The target was a four-helix bundle protein from Flavobacteriaceae, or possibly one domain of it. The site was a largely nonpolar stretch of its helices, edged by polar side chains and loops.

Target sequence: MPQIQRSAISIPANIAEGCAKYSQKDFVRFLQISLGSAYELESHIILCEDLNFISSDSAEPIIKNIQKLQQGIASLIKYNRTNH

The starting design was an 83-residue helical minibinder: MSSIREERIEAFAKFAKALRKSDGDPEAVKEILSRLKKKLKEIPEDVDDDEYEKYILEVEPYLFKALEFLLELIEIVEEEIEK

Computed backbone of the complex, before any changes:
């Protein structure tokens, strides 16, 4: 459980740290770190499902929503790379 | 750089630090989020022609929604594992 909490909180923590940077390059770098944390969280949930710690009925909607979050962060990265 | 932008930067830096210190505890995270929302409302929005500043302001609502979802996710997983 602590690994899930740490991965989950790293997503907004890195977005917020990116907002605290003075350059768009640094902002994008922290968004990329945040995206990595979102993939890590997905992996932890899948593992919990495989080990039967979480039912598939509970895991499926959680994973879908994590994937939407990944898509949102990726879109922010793409937008910031094409704008100066 | 405007002093308003510097105030927002400091608010986000403190928020990120507090989030990491919370280690994902849902009650601590809820309180930290509430404090950030209150702090940002106290800072005047200075949306000048700086596209970087404008883009940061568009990210803030997304940050809040993502955090609220992640808090709910943590609670669901904790309940499932404790069964």
């Amino acid at each position: 459980m602590p690994q899930i909490q740490r991965s989950a909180i790293s997503i907004p923590a890195n977005i917020a740290e990116g907002c605290a940077k003075y350059s768009q390059k640094d902002f994008v770098r922290f968004l990329q770190i945040s995206l990595g944390s979102a993939y890590e969280l997905e992996s932890h949930i899948i593992l919990c499902e495989d080990l039967n710690f979480i039912s598939s009925d509970s895991a499926e909607p959680i994973i879908k929503n994590i994937q939407k979050l990944q898509q949102g962060i990726a879109s922010l990265i793409k937008y910031n790379r094409t704008n100066h | 750089m405007s002093s308003i932008r510097e105030e927002r930067i400091e608010a986000f830096a403190k928020f990120a630090k507090a989030l990491r210190k919370s280690d994902g505890d849902p009650e601590a995270v809820k309180e930290i989020l509430s404090r950030l929302k209150k702090k940002l409302k106290e800072i005047p929005e200075d949306v000048d022609d700086d596209e970087y500043e404008k883009y940061i302001l568009e990210v803030e609502p997304y940050l809040f929604k993502a955090l609220e979802f992640l808090l709910e996710l943590i609670e669901i997983v904790e309940e499932e594992i404790e069964k």

All structures were modelled, and every statement about binding is a prediction drawn from them, not a measurement. Each trial mutated the working design, the best binder so far, and was compared with it. Residues are the binder's unless marked as the target's.

Trial 1 combined I9A, L63Y and V77L. I9 had packed against target A20 and Y22, L63 against target P12, I15 and A16, and V77 against target M1. The result was a large predicted loss. A9 kept its partners and L77 shifted to target I4 and I45, but Y63 held only target I15, perhaps because its ring fitted poorly there.

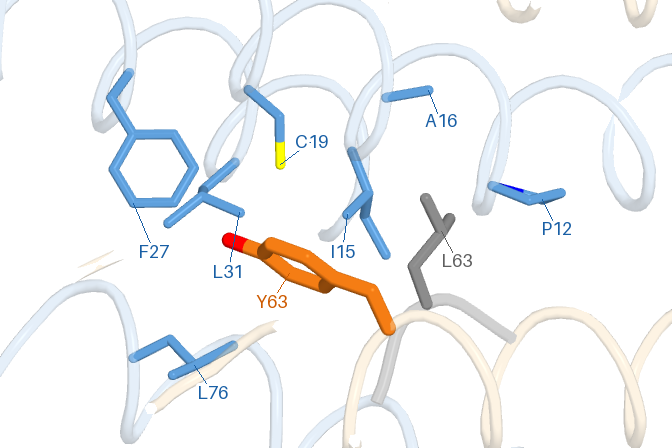
L63Y beside target P12, I15 and A16, with the old side chain gray, the new one orange and target residues blue. The close-ups each come from a single predicted structure, whose polar contacts are dashed; the text follows the consensus of the predictions, so the two can differ.

Trial 2 made D23E, G24Q and V29L. The loop residues D23 and G24 had grazed the target around Q5, while V29 rested on target I9. Predicted binding was sharply reduced. E23 and L29 both met target I9, and M1 left target Y22. Three larger side chains may have crowded this corner, though the contacts gave no clear cause.

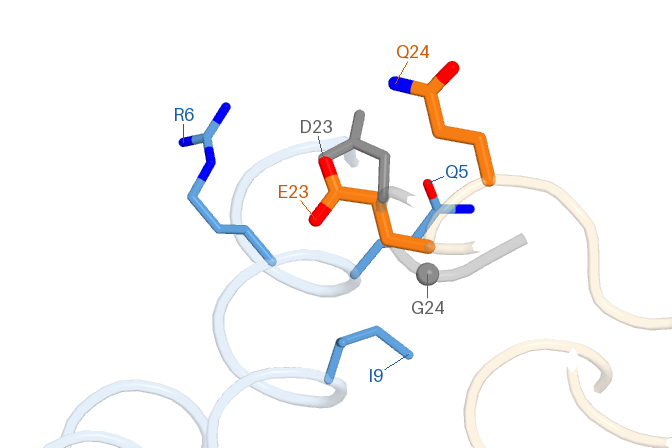
D23E and G24Q near target Q5, R6 and I9.

Trial 3 tested V29Q, E51D and L63I. V29 had touched target I9, E51 had brushed target H84, and L63 had covered target P12, I15 and A16. The variant badly underperformed in silico. Q29 scarcely reached the target and I63 kept only target I15. A polar amide and a side chain branched close to the backbone probably both weakened nonpolar packing.

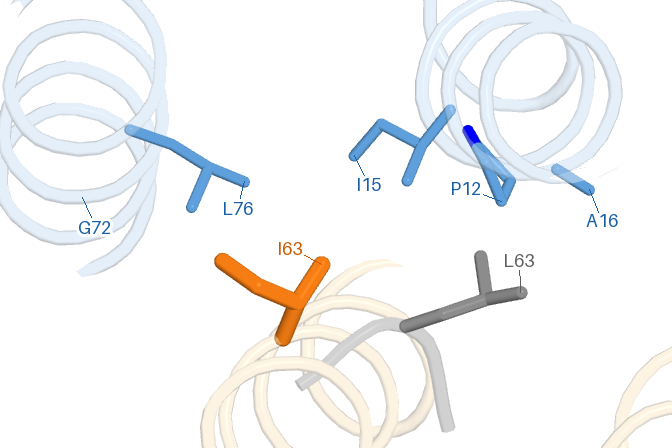
L63I with target P12, I15 and A16.

Trial 4 introduced P44I, Y52K and Y55F. P44 had no lasting target contact, Y52 skimmed target K21, and Y55 lay against target F27 and N80. The set was predicted to weaken binding. None of the new residues held a steady contact, and I56 slipped off target C19, suggesting that this end of helix 3 had loosened.

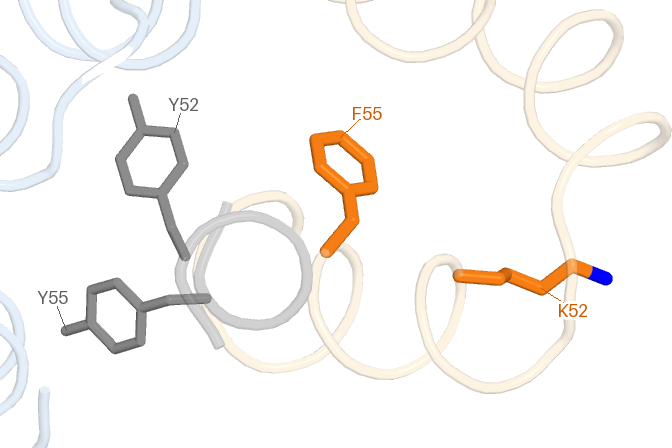
Y55F and Y52K, with the old binder laid onto the new pose and no target residue close enough to draw.

Trial 5 brought together R5E, V77L and I81M. R5 had lightly touched target Y22, and both V77 and I81 had packed on target M1. Predicted binding was essentially unchanged, and the mutations were dropped. E5 and M81 made no stable contact and L77 only grazed target I4 and I54, so the original contacts seemed to matter little here.

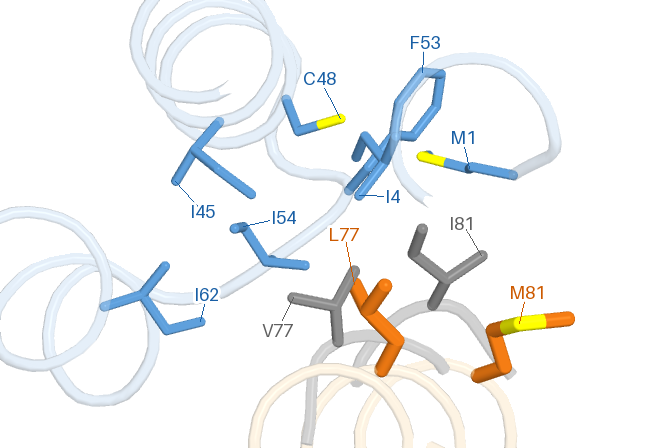
V77L and I81M near target M1, I4 and I54.

Trial 6 paired Y62F with I76T. Y62 had packed against target L69, G72 and L76 and hydrogen-bonded to the backbone of target L69, while I76 touched target I62. This gave a predicted gain and became the working design. F62 gave up the hydrogen bond but added target I15 and I73, and T76 still met target I62. Without a hydroxyl, the ring may have settled better among nonpolar residues, although neither mutation was tested alone.

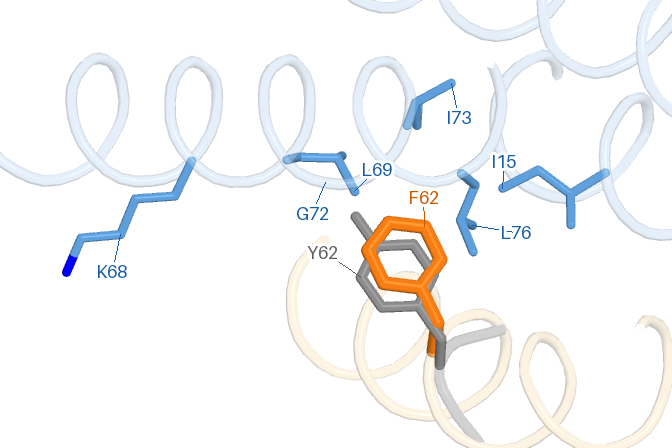
Y62F among target I15, L69, G72, I73 and L76.

Trial 7 made R5V, L19Y and G24Q. In the working design, R5 hydrogen-bonded to the backbone of target Y22, L19 covered target I9, P12 and A13, and G24 lay just within reach of target Q5 and I9. A large predicted loss followed. The complex could not be modelled reliably, so a clash from the bulky Y19 was only a possibility.

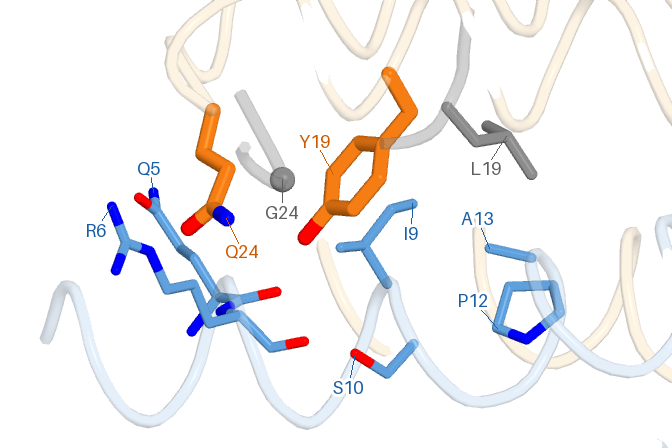
L19Y and G24Q laid onto the earlier design's pose, near target Q5, I9, P12 and A13.

Trial 8 tried L19I, R20K and F62E. L19 had sat on target I9, P12 and A13, and F62 in the nonpolar patch around target L69. R20 had touched target A13, hydrogen-bonded to target N14 and formed a salt bridge with target E17. Together they were predicted to weaken binding severely. I19 lost target P12, K20 kept the salt bridge but not the hydrogen bond, and E62 retained only target L76. A carboxylate in that greasy patch was probably costly.

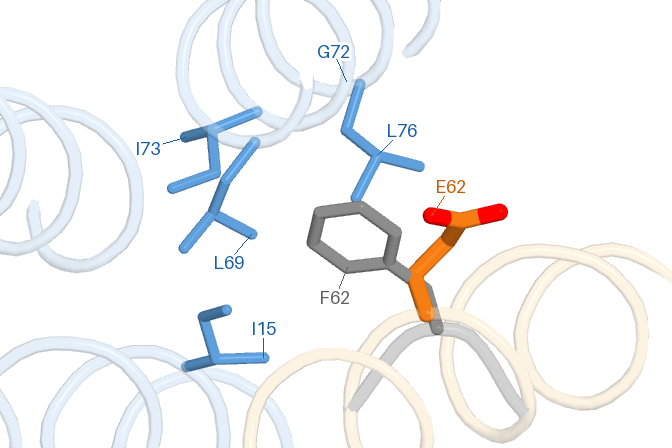
F62E with target I15, L69, G72, I73 and L76.

Trial 9 combined D23A, G24D and A66T. D23 had been marginally in touch with target Q5, R6 and I9, G24 with target Q5 and I9, and A66 with target L69. The variant outperformed the working design in silico and replaced it. A23 packed on target I9, though L19 lost that contact, and T66 packed on target L69. D24 stayed peripheral. The small side chains at 23 and 66 plausibly filled gaps.

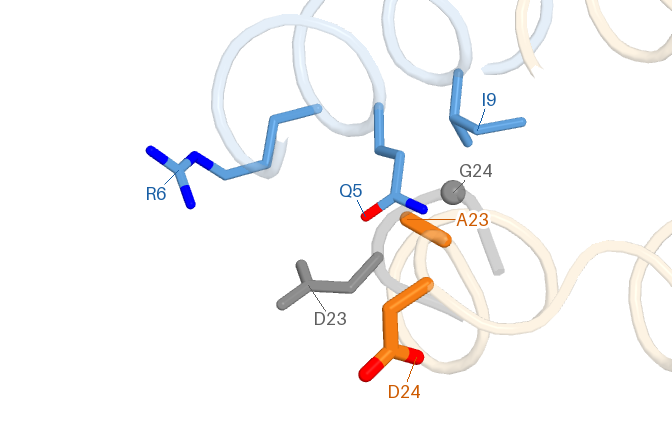
D23A and G24D near target Q5, R6 and I9.

Trial 10 introduced M1P, F12M and K83N. M1 had rested on target Y22 and F12 on target A16, C19 and A20, while K83 had no steady partner. Predicted binding was improved, and all three were carried forward. P1 kept its contact, M12 let go of target C19, and N83 remained free. Elsewhere, Y52 gained target S23 and Q24, and Y55 gained target Y79. The flexible methionine may have let helix 3 seat more closely, but its effect was not isolated.

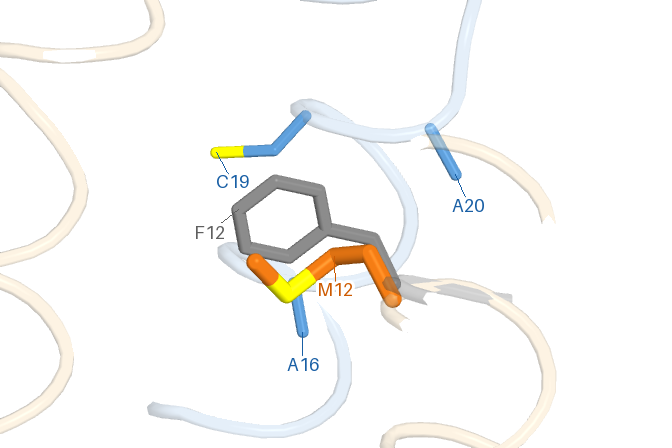
F12M beside target A16, C19 and A20.

Trial 11 made I9A, L63Y and I81M. I9 had lain on target A20 and Y22, L63 on target P12, I15 and A16, and I81 loosely beside target M1, F53 and I54. Predicted binding was greatly reduced. Y63 kept all of leucine's partners this time, and M81 packed on target M1 and F53. However, A9 lost target Y22, and P1, M12 and F15 also shed contacts. Either the smaller residue at 9 or the larger one at 63 could have unseated helix 1.

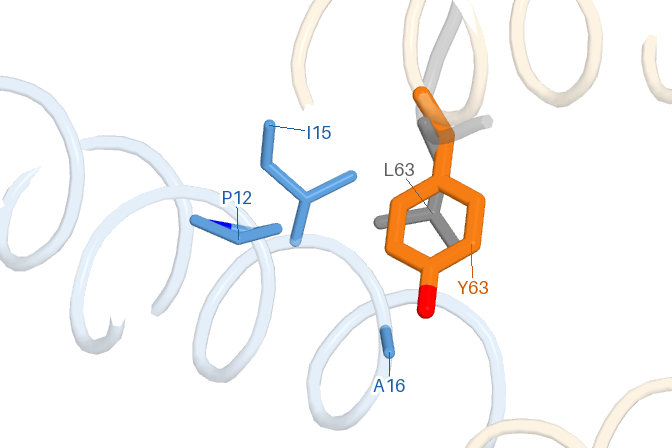
L63Y against target P12, I15 and A16.

Trial 12 tested I9A, P26A and L70D. I9 had contacted target A20 and Y22, P26 had brushed target Q5, and L70 had nestled among target A8, I11, P12 and L69. The outcome was a steep predicted loss. A9 kept its partners, A26 had none, and D70 lost target I11 and L69. Burying a charge was a likely penalty, though I9A had also appeared in other poor variants.

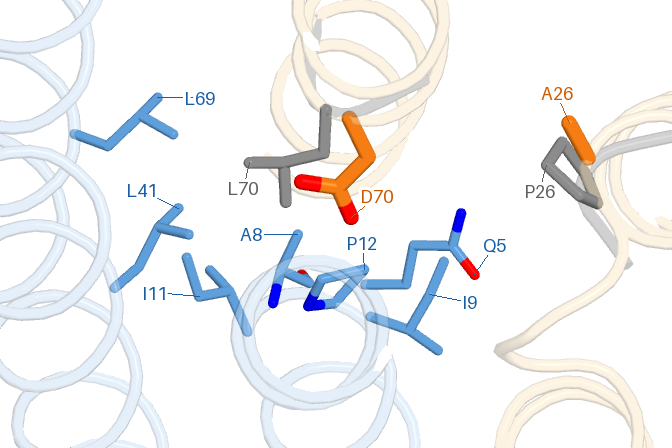
L70D and P26A with target Q5, A8, I11, P12 and L69.

Trial 13 paired R5E and I81M. R5 had only skimmed target K21, and I81 target M1, F53 and I54. The pair underperformed in silico. M81 packed on target M1 and F53, but E5 made no steady contact, M12 left target A20, and Y52 left target S23 and Q24. Both mutations had been tolerated alongside V77L in trial 5, so the cost may have come from disturbing contacts acquired since, such as those of Y52.

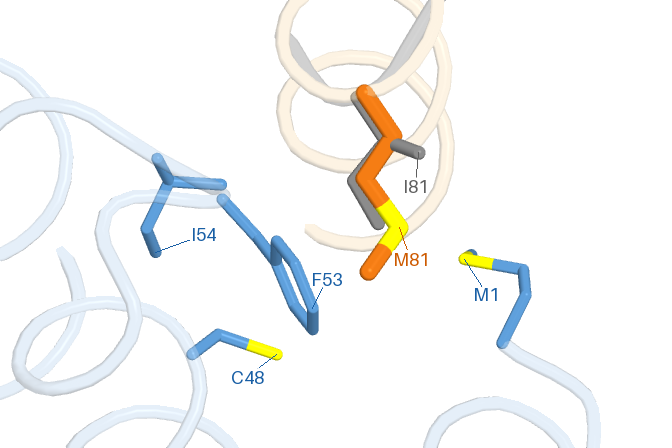
I81M near target M1, F53 and I54.

Trial 14 combined E6S, L63Q and F69L. E6 had grazed target Y22, L63 had covered target P12, I15 and A16, and F69 had lain against target N65 and I66. They were predicted to weaken binding drastically. No trustworthy pose emerged, but a polar amide at 63 would be expected to suit those nonpolar neighbours poorly.

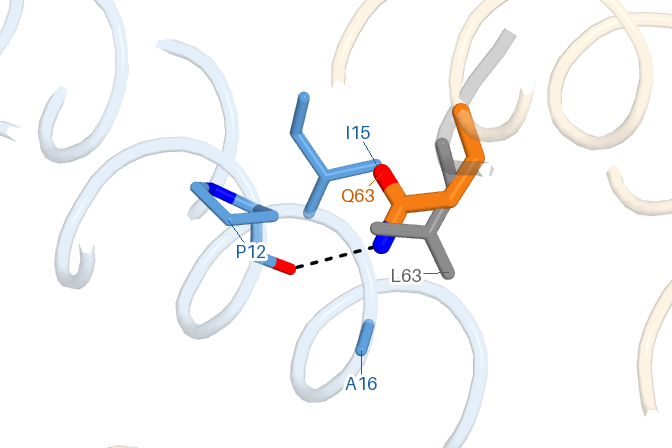
L63Q with target P12, I15 and A16.

Trial 15 made L19V, Y52F and V77W. L19 had packed on target P12 and A13, and V77 on target M1. Y52 had touched target S23 and Q24, hydrogen-bonding to the serine's backbone. Predicted binding was much reduced. V19 lost target P12, and F52, lacking the hydroxyl, had no steady contact. W77 reached target I4, I45, C48 and I54, but L73 and T76 each lost a contact, as if the large indole had pried the helix away.

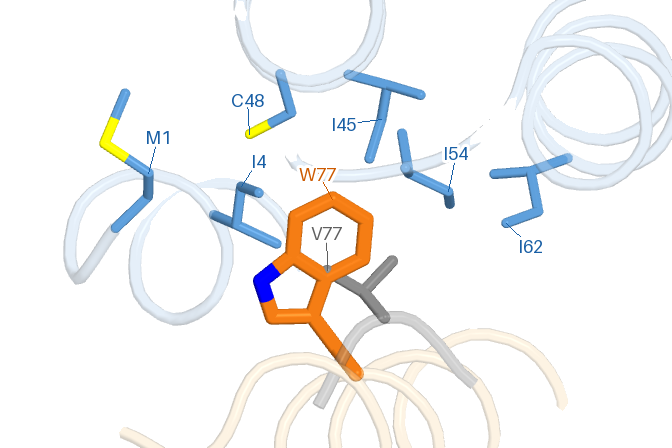
V77W among target M1, I4, I45, C48 and I54.

Trial 16 tried R20Y, L70Y and I74L. R20 had engaged target A13, N14 and E17, L70 target A8, I11, P12 and L69, and I74 target M1, Q5 and A8. This produced a predicted loss. Y20 lacked both of arginine's polar bonds, Y70 shifted to target Q5, A8 and I9, and L74 kept only target Q5. The ring at 70 seemed too large for leucine's niche.

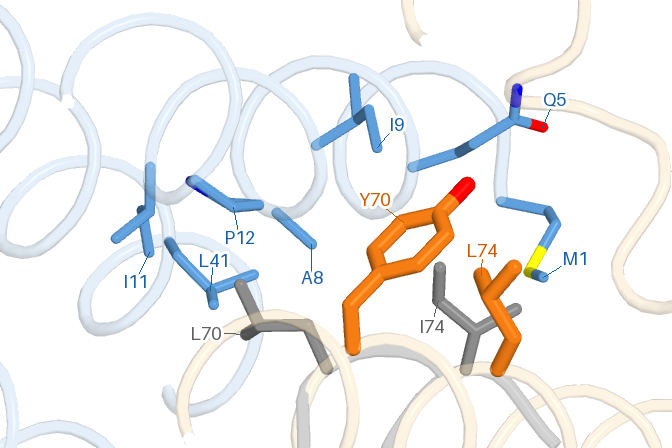
L70Y and I74L near target Q5, A8, I9, I11 and P12.

Trial 17 introduced E6D, A16L and E80V. E6 had been at the fringe of target Y22, and A16 had sat against target A16 and E17. E80 had packed on target I54 and S58 and hydrogen-bonded to target S55 and S58. The variant fell far short in silico, and no dependable pose was found. Valine could not make those side-chain hydrogen bonds, and leucine may not have fitted at 16.

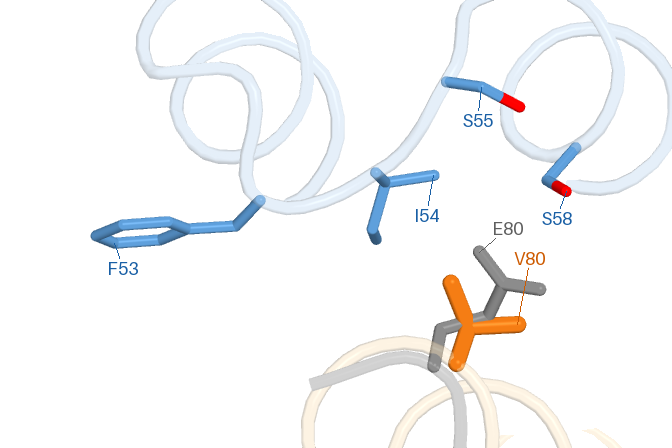
E80V beside target F53, I54, S55 and S58.

The best design overall came from trial 10 and showed a large predicted gain over the start, with a confidently modelled interface. It carried M1P, F12M, D23A, G24D, Y62F, A66T, I76T and K83N.

Final sequence: PSSIREERIEAMAKFAKALRKSADDPEAVKEILSRLKKKLKEIPEDVDDDEYEKYILEVEPFLFKTLEFLLELIETVEEEIEN

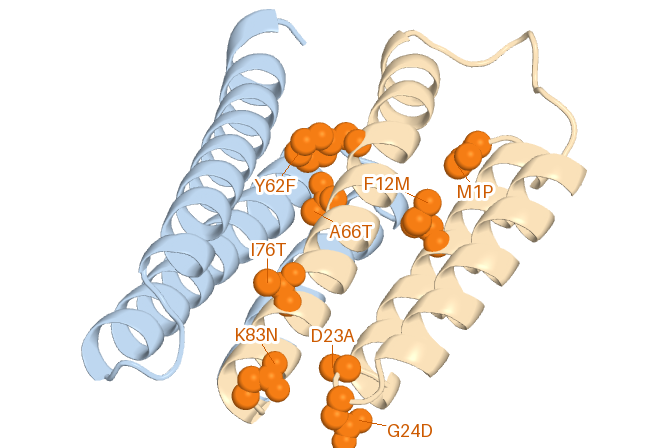
The final complex, with the target pale blue, the binder pale orange and side chains that differ from the start as orange spheres.

Because mutations came in groups, the preferences at single positions remain inferences. The predictions favored a nonpolar core on helix 3: phenylalanine at 62 against target I15, L69 and I73, leucine at 63 over target P12, I15 and A16, and leucine at 70 between target A8, I11 and P12. On helix 1 they favored I9 by target Y22, M12 by target A20, a small A16, and L19 on target P12 and A13. Small residues at 23 and 66 suited the gaps beside target I9 and L69.

Around that core, the favored design kept polar anchors: R20 to target N14 and E17, Y52 to target S23, Y55 to target N80, and E80 to target S55 and S58. The predictions argued against charged or amide side chains in the core, larger rings at 19, 63, 70 or 77, shrinking I9, and removing the groups that formed those anchors.